# Substitutions in a nanobody designed against an ATPase

Target, an ATPase or one domain of it: MSQTIAAIGEQALLDGFRLAGVSVFASSTDEEIRRAWTALPAHTAVVILTPRSAHALAPVMADPRSPMTVVLP

Starting nanobody (VHH): QVQLQESGGGLVQPGGSLRLSCAASGFTYGVFLLSWVRQAPGEGREWVSTIIPKIDSAYYADSVKGRFTIARDNVKNTLYLLMDSLKSDDTAVYYCARTVVLRGSPVYWGQGTQVTVSS

Co-folded model of the target and the binder:
Amino acid sequence: MSQTIAAIGEQALLDGFRLAGVSVFASSTDEEIRRAWTALPAHTAVVILTPRSAHALAPVMADPRSPMTVVLP
Amino acid sequence: QVQLQESGGGLVQPGGSLRLSCAASGFTYGVFLLSWVRQAPGEGREWVSTIIPKIDSAYYADSVKGRFTIARDNVKNTLYLLMDSLKSDDTAVYYCARTVVLRGSPVYWGQGTQVTVSS
């Protein structure tokens, strides 16, 4: 599998990204969000995050080994 | 309101090349994804390529990687798909799409351009 783009967060905010080749991990709780993050494929280059997801993942996003993130405004 | 119009499709022999264009009119502010999606006869839509302008990064489906290049021209507000080494499996209607990085992820579509790869 080549490089991928992922998105984590509430499904209603993210469904349109599926058409752009984004793997959407519908997640509605902090536990689901963190689980989705740990389950990301190793070749994931970019992760789109809802504001809720970015908040839940803040402790791990500073790690230089983490994929690049883009937070929804 | 953004409007998208594809052009550049046509009939080409296997091994040939084409350049598709997608002219955008109107404005979409903020962060967005620019994509090509294709649909072959009797099949569902297949994602081909996406560019993320904010980080200047491009991504491709495995079926086209190494043969297709997505590019954009900010001055002309135009998205391109440069297709090389075309195969019969590439025959499809090609759509450009713009997905806004906002809640609800709205998507704007073009009308499509036909690409036919045949001997």

The modelled site was largely nonpolar. The nanobody's CDR3 lay against the target's helical Leu13, Gly16 and Phe17, while CDR2 reached the strand residues Ile5 and Val46. Nanobody Trp47 and Thr50 hydrogen-bonded to the backbone of Ala20 in a target loop. Numbering is sequential along each chain and follows no antibody scheme.

All structures and binding effects came from computational predictions of the complex, not from measurement.

## V100I

This CDR3 substitution left predicted binding essentially unchanged and was not kept. Valine only grazed target Phe17, and the larger isoleucine did no more.

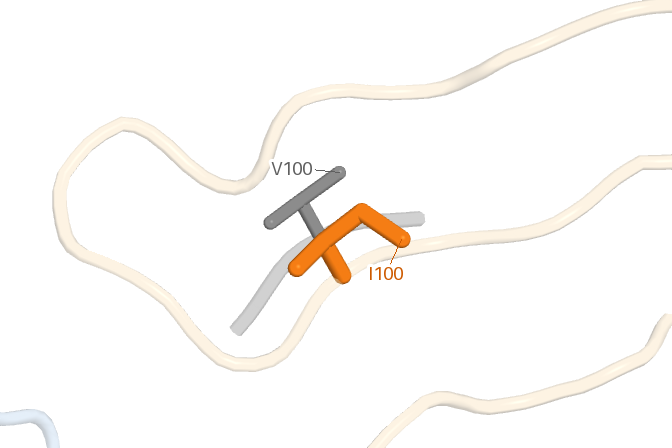
V100I, with no target residue near enough to draw; close-ups show old side chains in gray, new ones in orange and target residues in blue. Dashes in these pictures mark polar contacts in a single prediction; the description keeps to bonds found in a majority of the models.

## R103K

Exchanging arginine for lysine in CDR3 made little predicted difference, so the starting design remained the current lead. Both residues packed against target Leu13, presumably through their aliphatic stems.

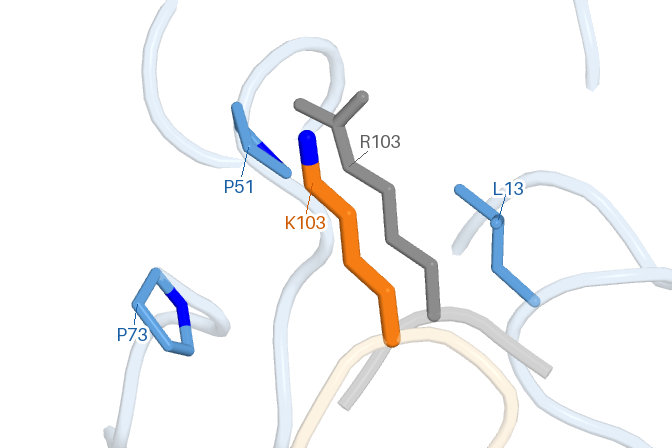
R103K with target Leu13, Pro51 and Pro73.

## T50K

Lysine at this CDR2 position reduced predicted binding. Thr50 had hydrogen-bonded to the backbone of target Ala20, whereas lysine could not be placed reliably. A long, charged chain probably substitutes poorly for a short hydroxyl donor so near the target backbone.

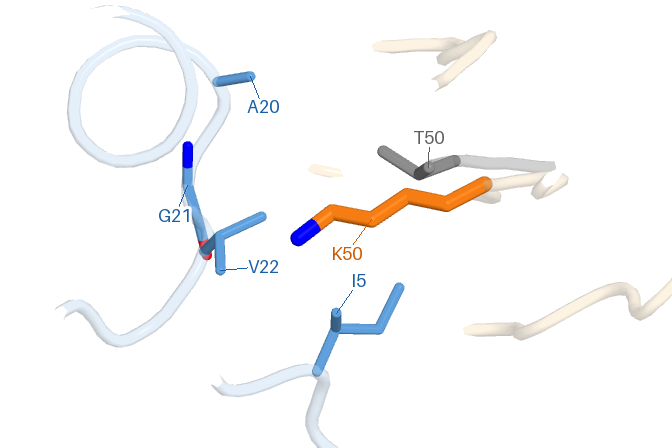
T50K with target Ile5, Ala20, Gly21 and Val22.

## I55T

Predicted affinity was about the same with threonine at this CDR2 position, and isoleucine stayed. The smaller, polar residue lost contact with target Met68. Elsewhere, nanobody Ile52, Tyr59 and Val101 lost some packing while Arg45 and Trp47 reached target Leu19, perhaps in compensation.

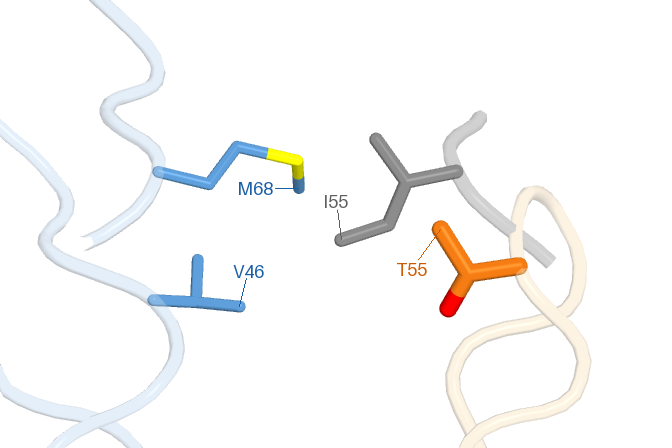
I55T with target Val46 and Met68.

## S105T

This CDR3 substitution greatly improved predicted binding, and the variant became the current lead. Threonine preserved serine's hydrogen bond to the backbone of target Leu13 and its packing against Phe17, but gave up the contacts with Gly16.

Nanobody Phe32 newly engaged target Phe17, Ile48 and Val70, while nanobody Tyr59 and Val101 lost some packing. The added methyl group may have shifted the loops enough to seat Phe32 on this hydrophobic patch.

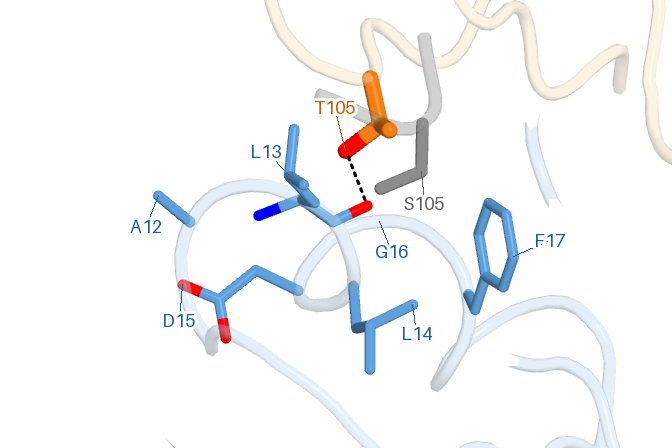
S105T with target residues including Leu13, Gly16 and Phe17.

## T99I

The modelled interface deteriorated sharply with isoleucine at this CDR3 position. It kept threonine's contact with target Phe17 and added Ala20. Nanobody Tyr59 and Val101 regained their earlier packing, but Phe32 lost target Phe17, Ile48 and Val70. The extra bulk may have undone the arrangement that accompanied S105T.

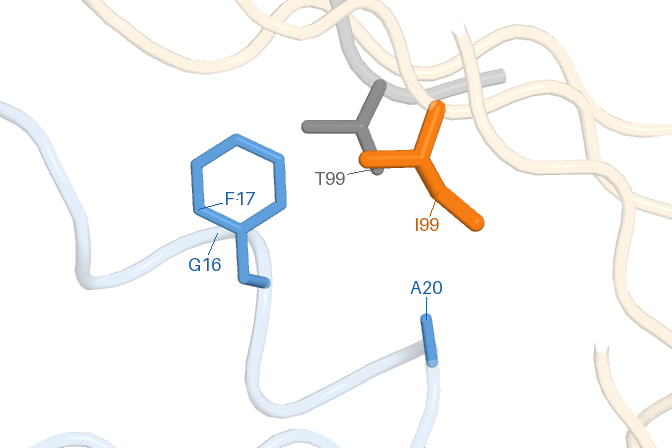
T99I with target Gly16, Phe17 and Ala20.

## F32L

Predicted affinity decreased when leucine replaced this CDR1 phenylalanine. The ring had spanned target Phe17, Ile48, Val70 and Leu72, whereas leucine reached only Leu72. Hydrophobicity alone seemed insufficient without the ring's breadth.

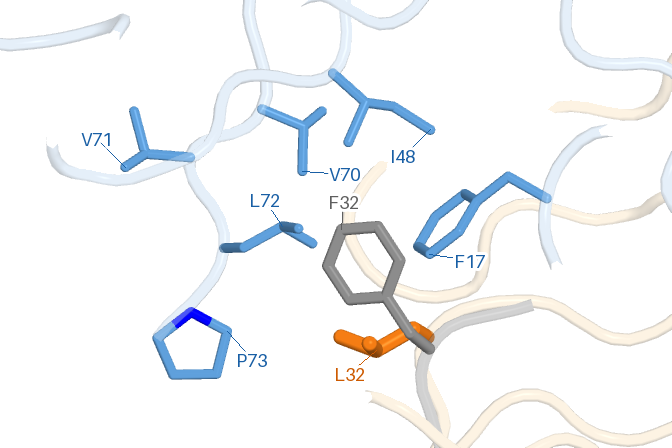
F32L with target residues including Phe17, Ile48, Val70 and Leu72.

## K54R

This CDR2 substitution was roughly neutral for predicted binding and was not adopted. Both residues lay against target Val70 and hydrogen-bonded to the Val71 backbone, consistent with each offering a long stem and a donor tip.

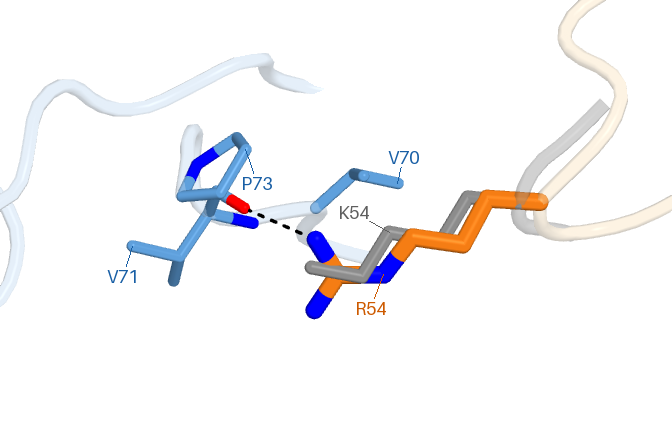
K54R with target Val70, Val71 and Pro73.

## Y59N

Asparagine at this CDR2 position was expected to hurt binding. Tyrosine had covered target Ile5 and Val46, but the small amide touched only Ile5, probably leaving nonpolar surface uncovered. Nanobody Lys54 also lost its hydrogen bond to target Val71.

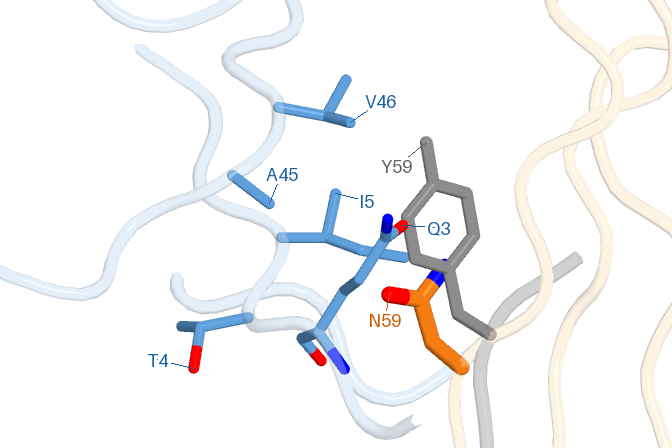
Y59N with target Gln3, Thr4, Ile5, Ala45 and Val46.

## A58V

Valine at this CDR2 position greatly reduced predicted binding. Neither residue touched the target consistently, suggesting an indirect effect of the branched side chain. Nanobody Phe32 again lost target Phe17, Ile48 and Val70, and new packing by nanobody Val31, Tyr59 and Val101 apparently did not compensate.

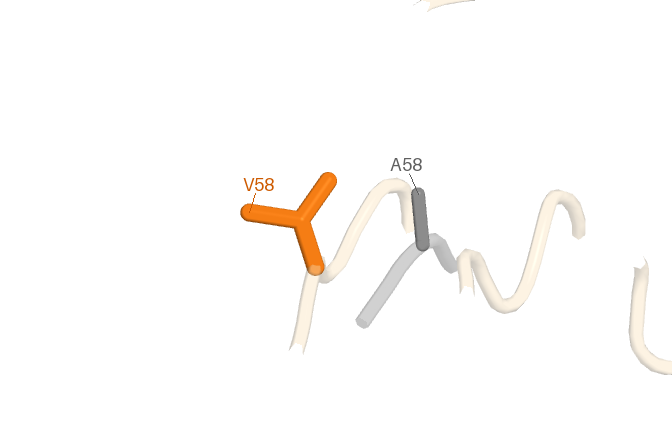
A58V, with no target residue near enough to draw.

## S35M

Predicted affinity decreased steeply with this CDR1 substitution. Serine had rested against target Ala20, while methionine's position was uncertain. The space there may be too tight for a long side chain.

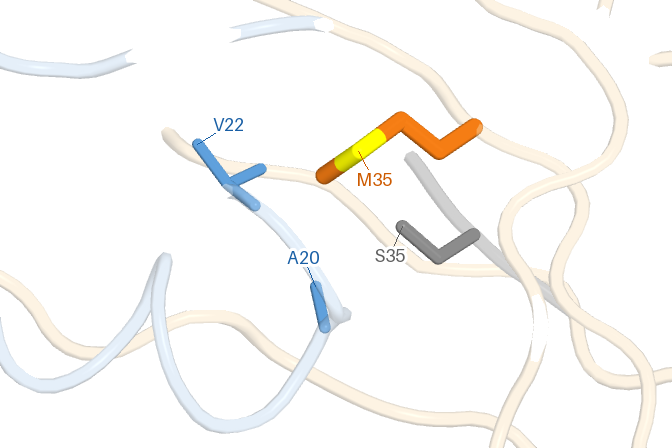
S35M with target Ala20 and Val22.

## Y59E

With glutamate replacing the CDR2 tyrosine, the modelled interface deteriorated. Glutamate kept contact with target Ile5 and hydrogen-bonded to Thr4, but lost Val46. The new bond probably could not offset reduced packing and a charge beside nonpolar residues.

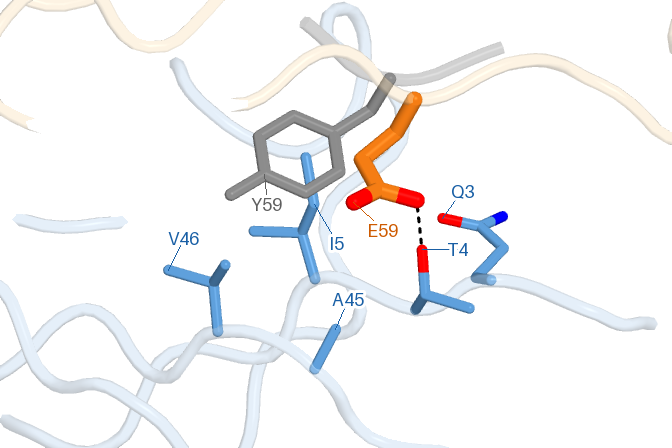
Y59E with target Gln3, Thr4, Ile5, Ala45 and Val46.

## P106T

This CDR3 substitution improved predicted binding and joined S105T in the current lead. Neither proline nor threonine made a lasting target contact. Nanobody Val101 regained target Phe17, while nanobody Asp62 lost its hydrogen bond to target Ser2. Releasing proline's backbone constraint may have let the loop settle against the helix.

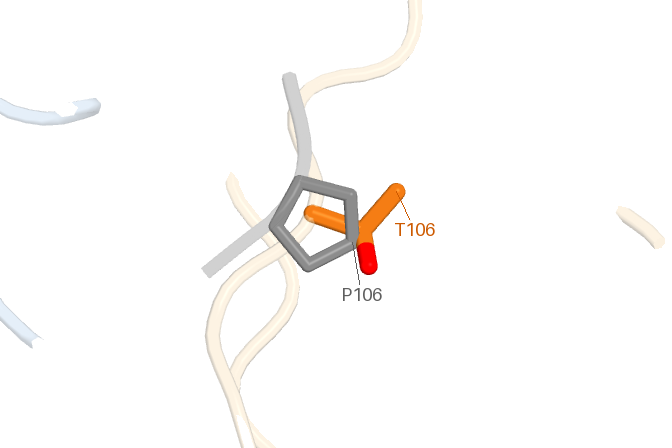
P106T, with no target residue near enough to draw.

## P53V

Predicted affinity increased with valine at this CDR2 position, making P53V+S105T+P106T the current lead. Neither residue engaged the target consistently, and the contacts did not explain the gain.

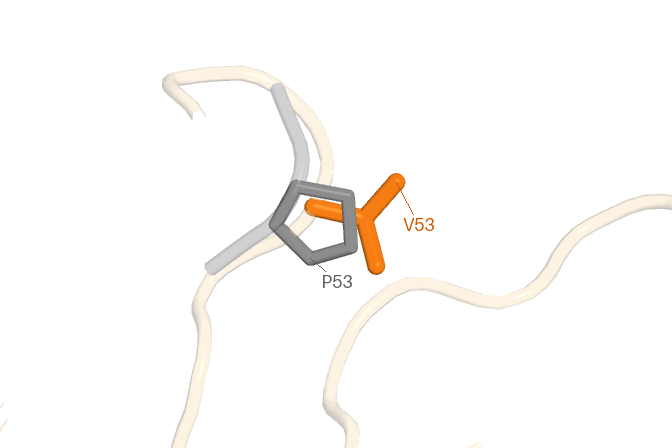
P53V, with no target residue near enough to draw.

## Y59M

Methionine in place of the CDR2 tyrosine caused a large reduction in predicted binding. It retained target Ile5 and Val46 and added Gln3 and Ala45, while nanobody Ile55 gained target Val46. These broader contacts did not account for the loss.

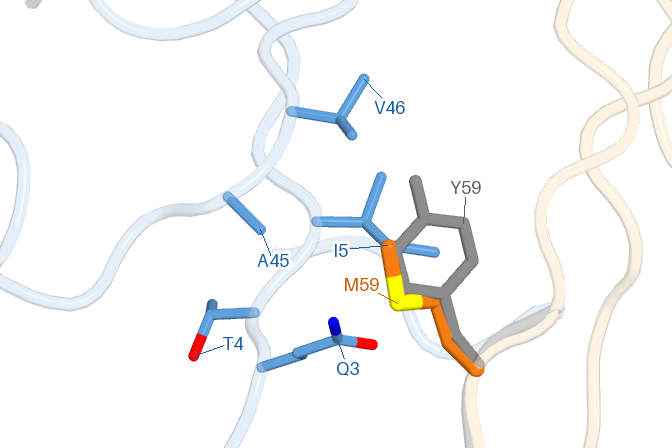
Y59M with target Gln3, Thr4, Ile5, Ala45 and Val46.

## R103K on P53V+S105T+P106T

In this trial the CDR3 exchange again left predicted binding about unchanged, and arginine was retained. Either residue now only brushed target Leu13, suggesting a peripheral position.

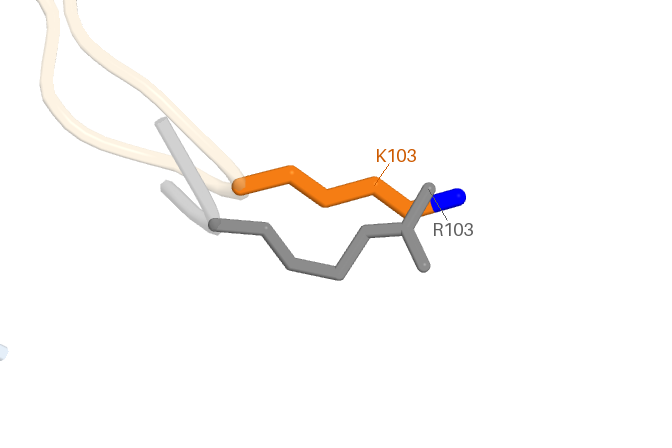
R103K, with no target residue near enough to draw.

## Y59W

Tryptophan at this CDR2 position reduced predicted binding. It added target Gln3 and Ala45 to tyrosine's contacts with Ile5 and Val46. Nanobody Asp62 recovered its bond to target Ser2, but nanobody Thr50 lost its packing against target Ile5. Since polar, charged, flexible and larger aromatic replacements all fared worse, tyrosine's particular shape probably mattered.

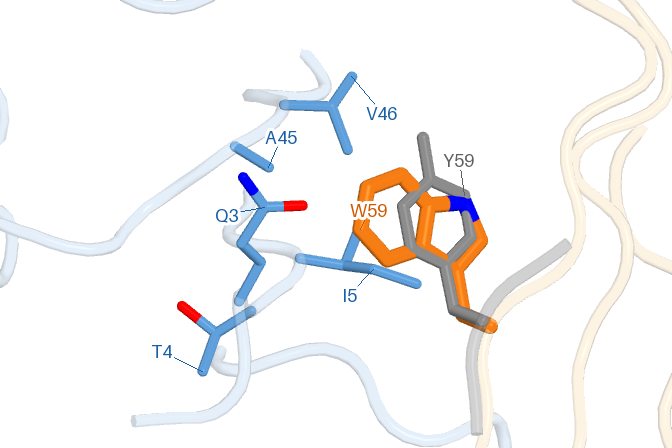
Y59W with target Gln3, Thr4, Ile5, Ala45 and Val46.

## T99S

Serine at this CDR3 position had little effect on predicted affinity and was not carried forward. Like threonine, it lay against target Phe17. Together with T99I, this suggested that the position suits a small polar residue, with the methyl group dispensable.

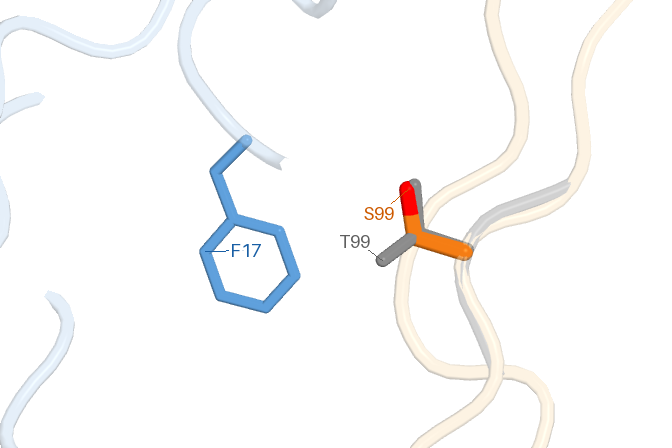
T99S with target Phe17.

## P53V+S105T+P106T

The best design carried P53V+S105T+P106T. Its predicted binding was greatly improved over the start, and its interface was modelled with confidence.

Final nanobody: QVQLQESGGGLVQPGGSLRLSCAASGFTYGVFLLSWVRQAPGEGREWVSTIIVKIDSAYYADSVKGRFTIARDNVKNTLYLLMDSLKSDDTAVYYCARTVVLRGTTVYWGQGTQVTVSS

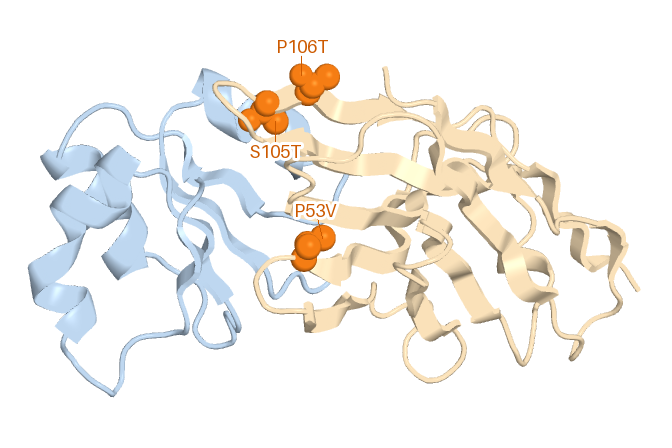
The whole complex, with the target pale blue, the nanobody pale orange and the P53V+S105T+P106T side chains as orange spheres.

## What the target wants from a binder

The predictions favored aromatic coverage of the target's nonpolar surface: nanobody Phe32 across target Phe17, Ile48, Val70 and Leu72, and nanobody Tyr59 over target Ile5 and Val46. The nanobody's aliphatic Ile52 and Val101 added packing, though neither was varied.

The final hydrogen bonds went to the target's backbone, from nanobody Trp47 and Thr50 to target Ala20, from Lys54 to target Val71, and from Thr105 to target Leu13. In the nanobody, the models preferred threonine to serine at 105 and accepted either lysine or arginine at 54 and 103. They also favored Val53 and Thr106 over proline, despite no persistent target contact.

The predictions argued against adding bulk at nanobody positions 35, 50, 58 and 99, and against replacing Phe32 or Tyr59, even when a replacement for the tyrosine touched more of the target.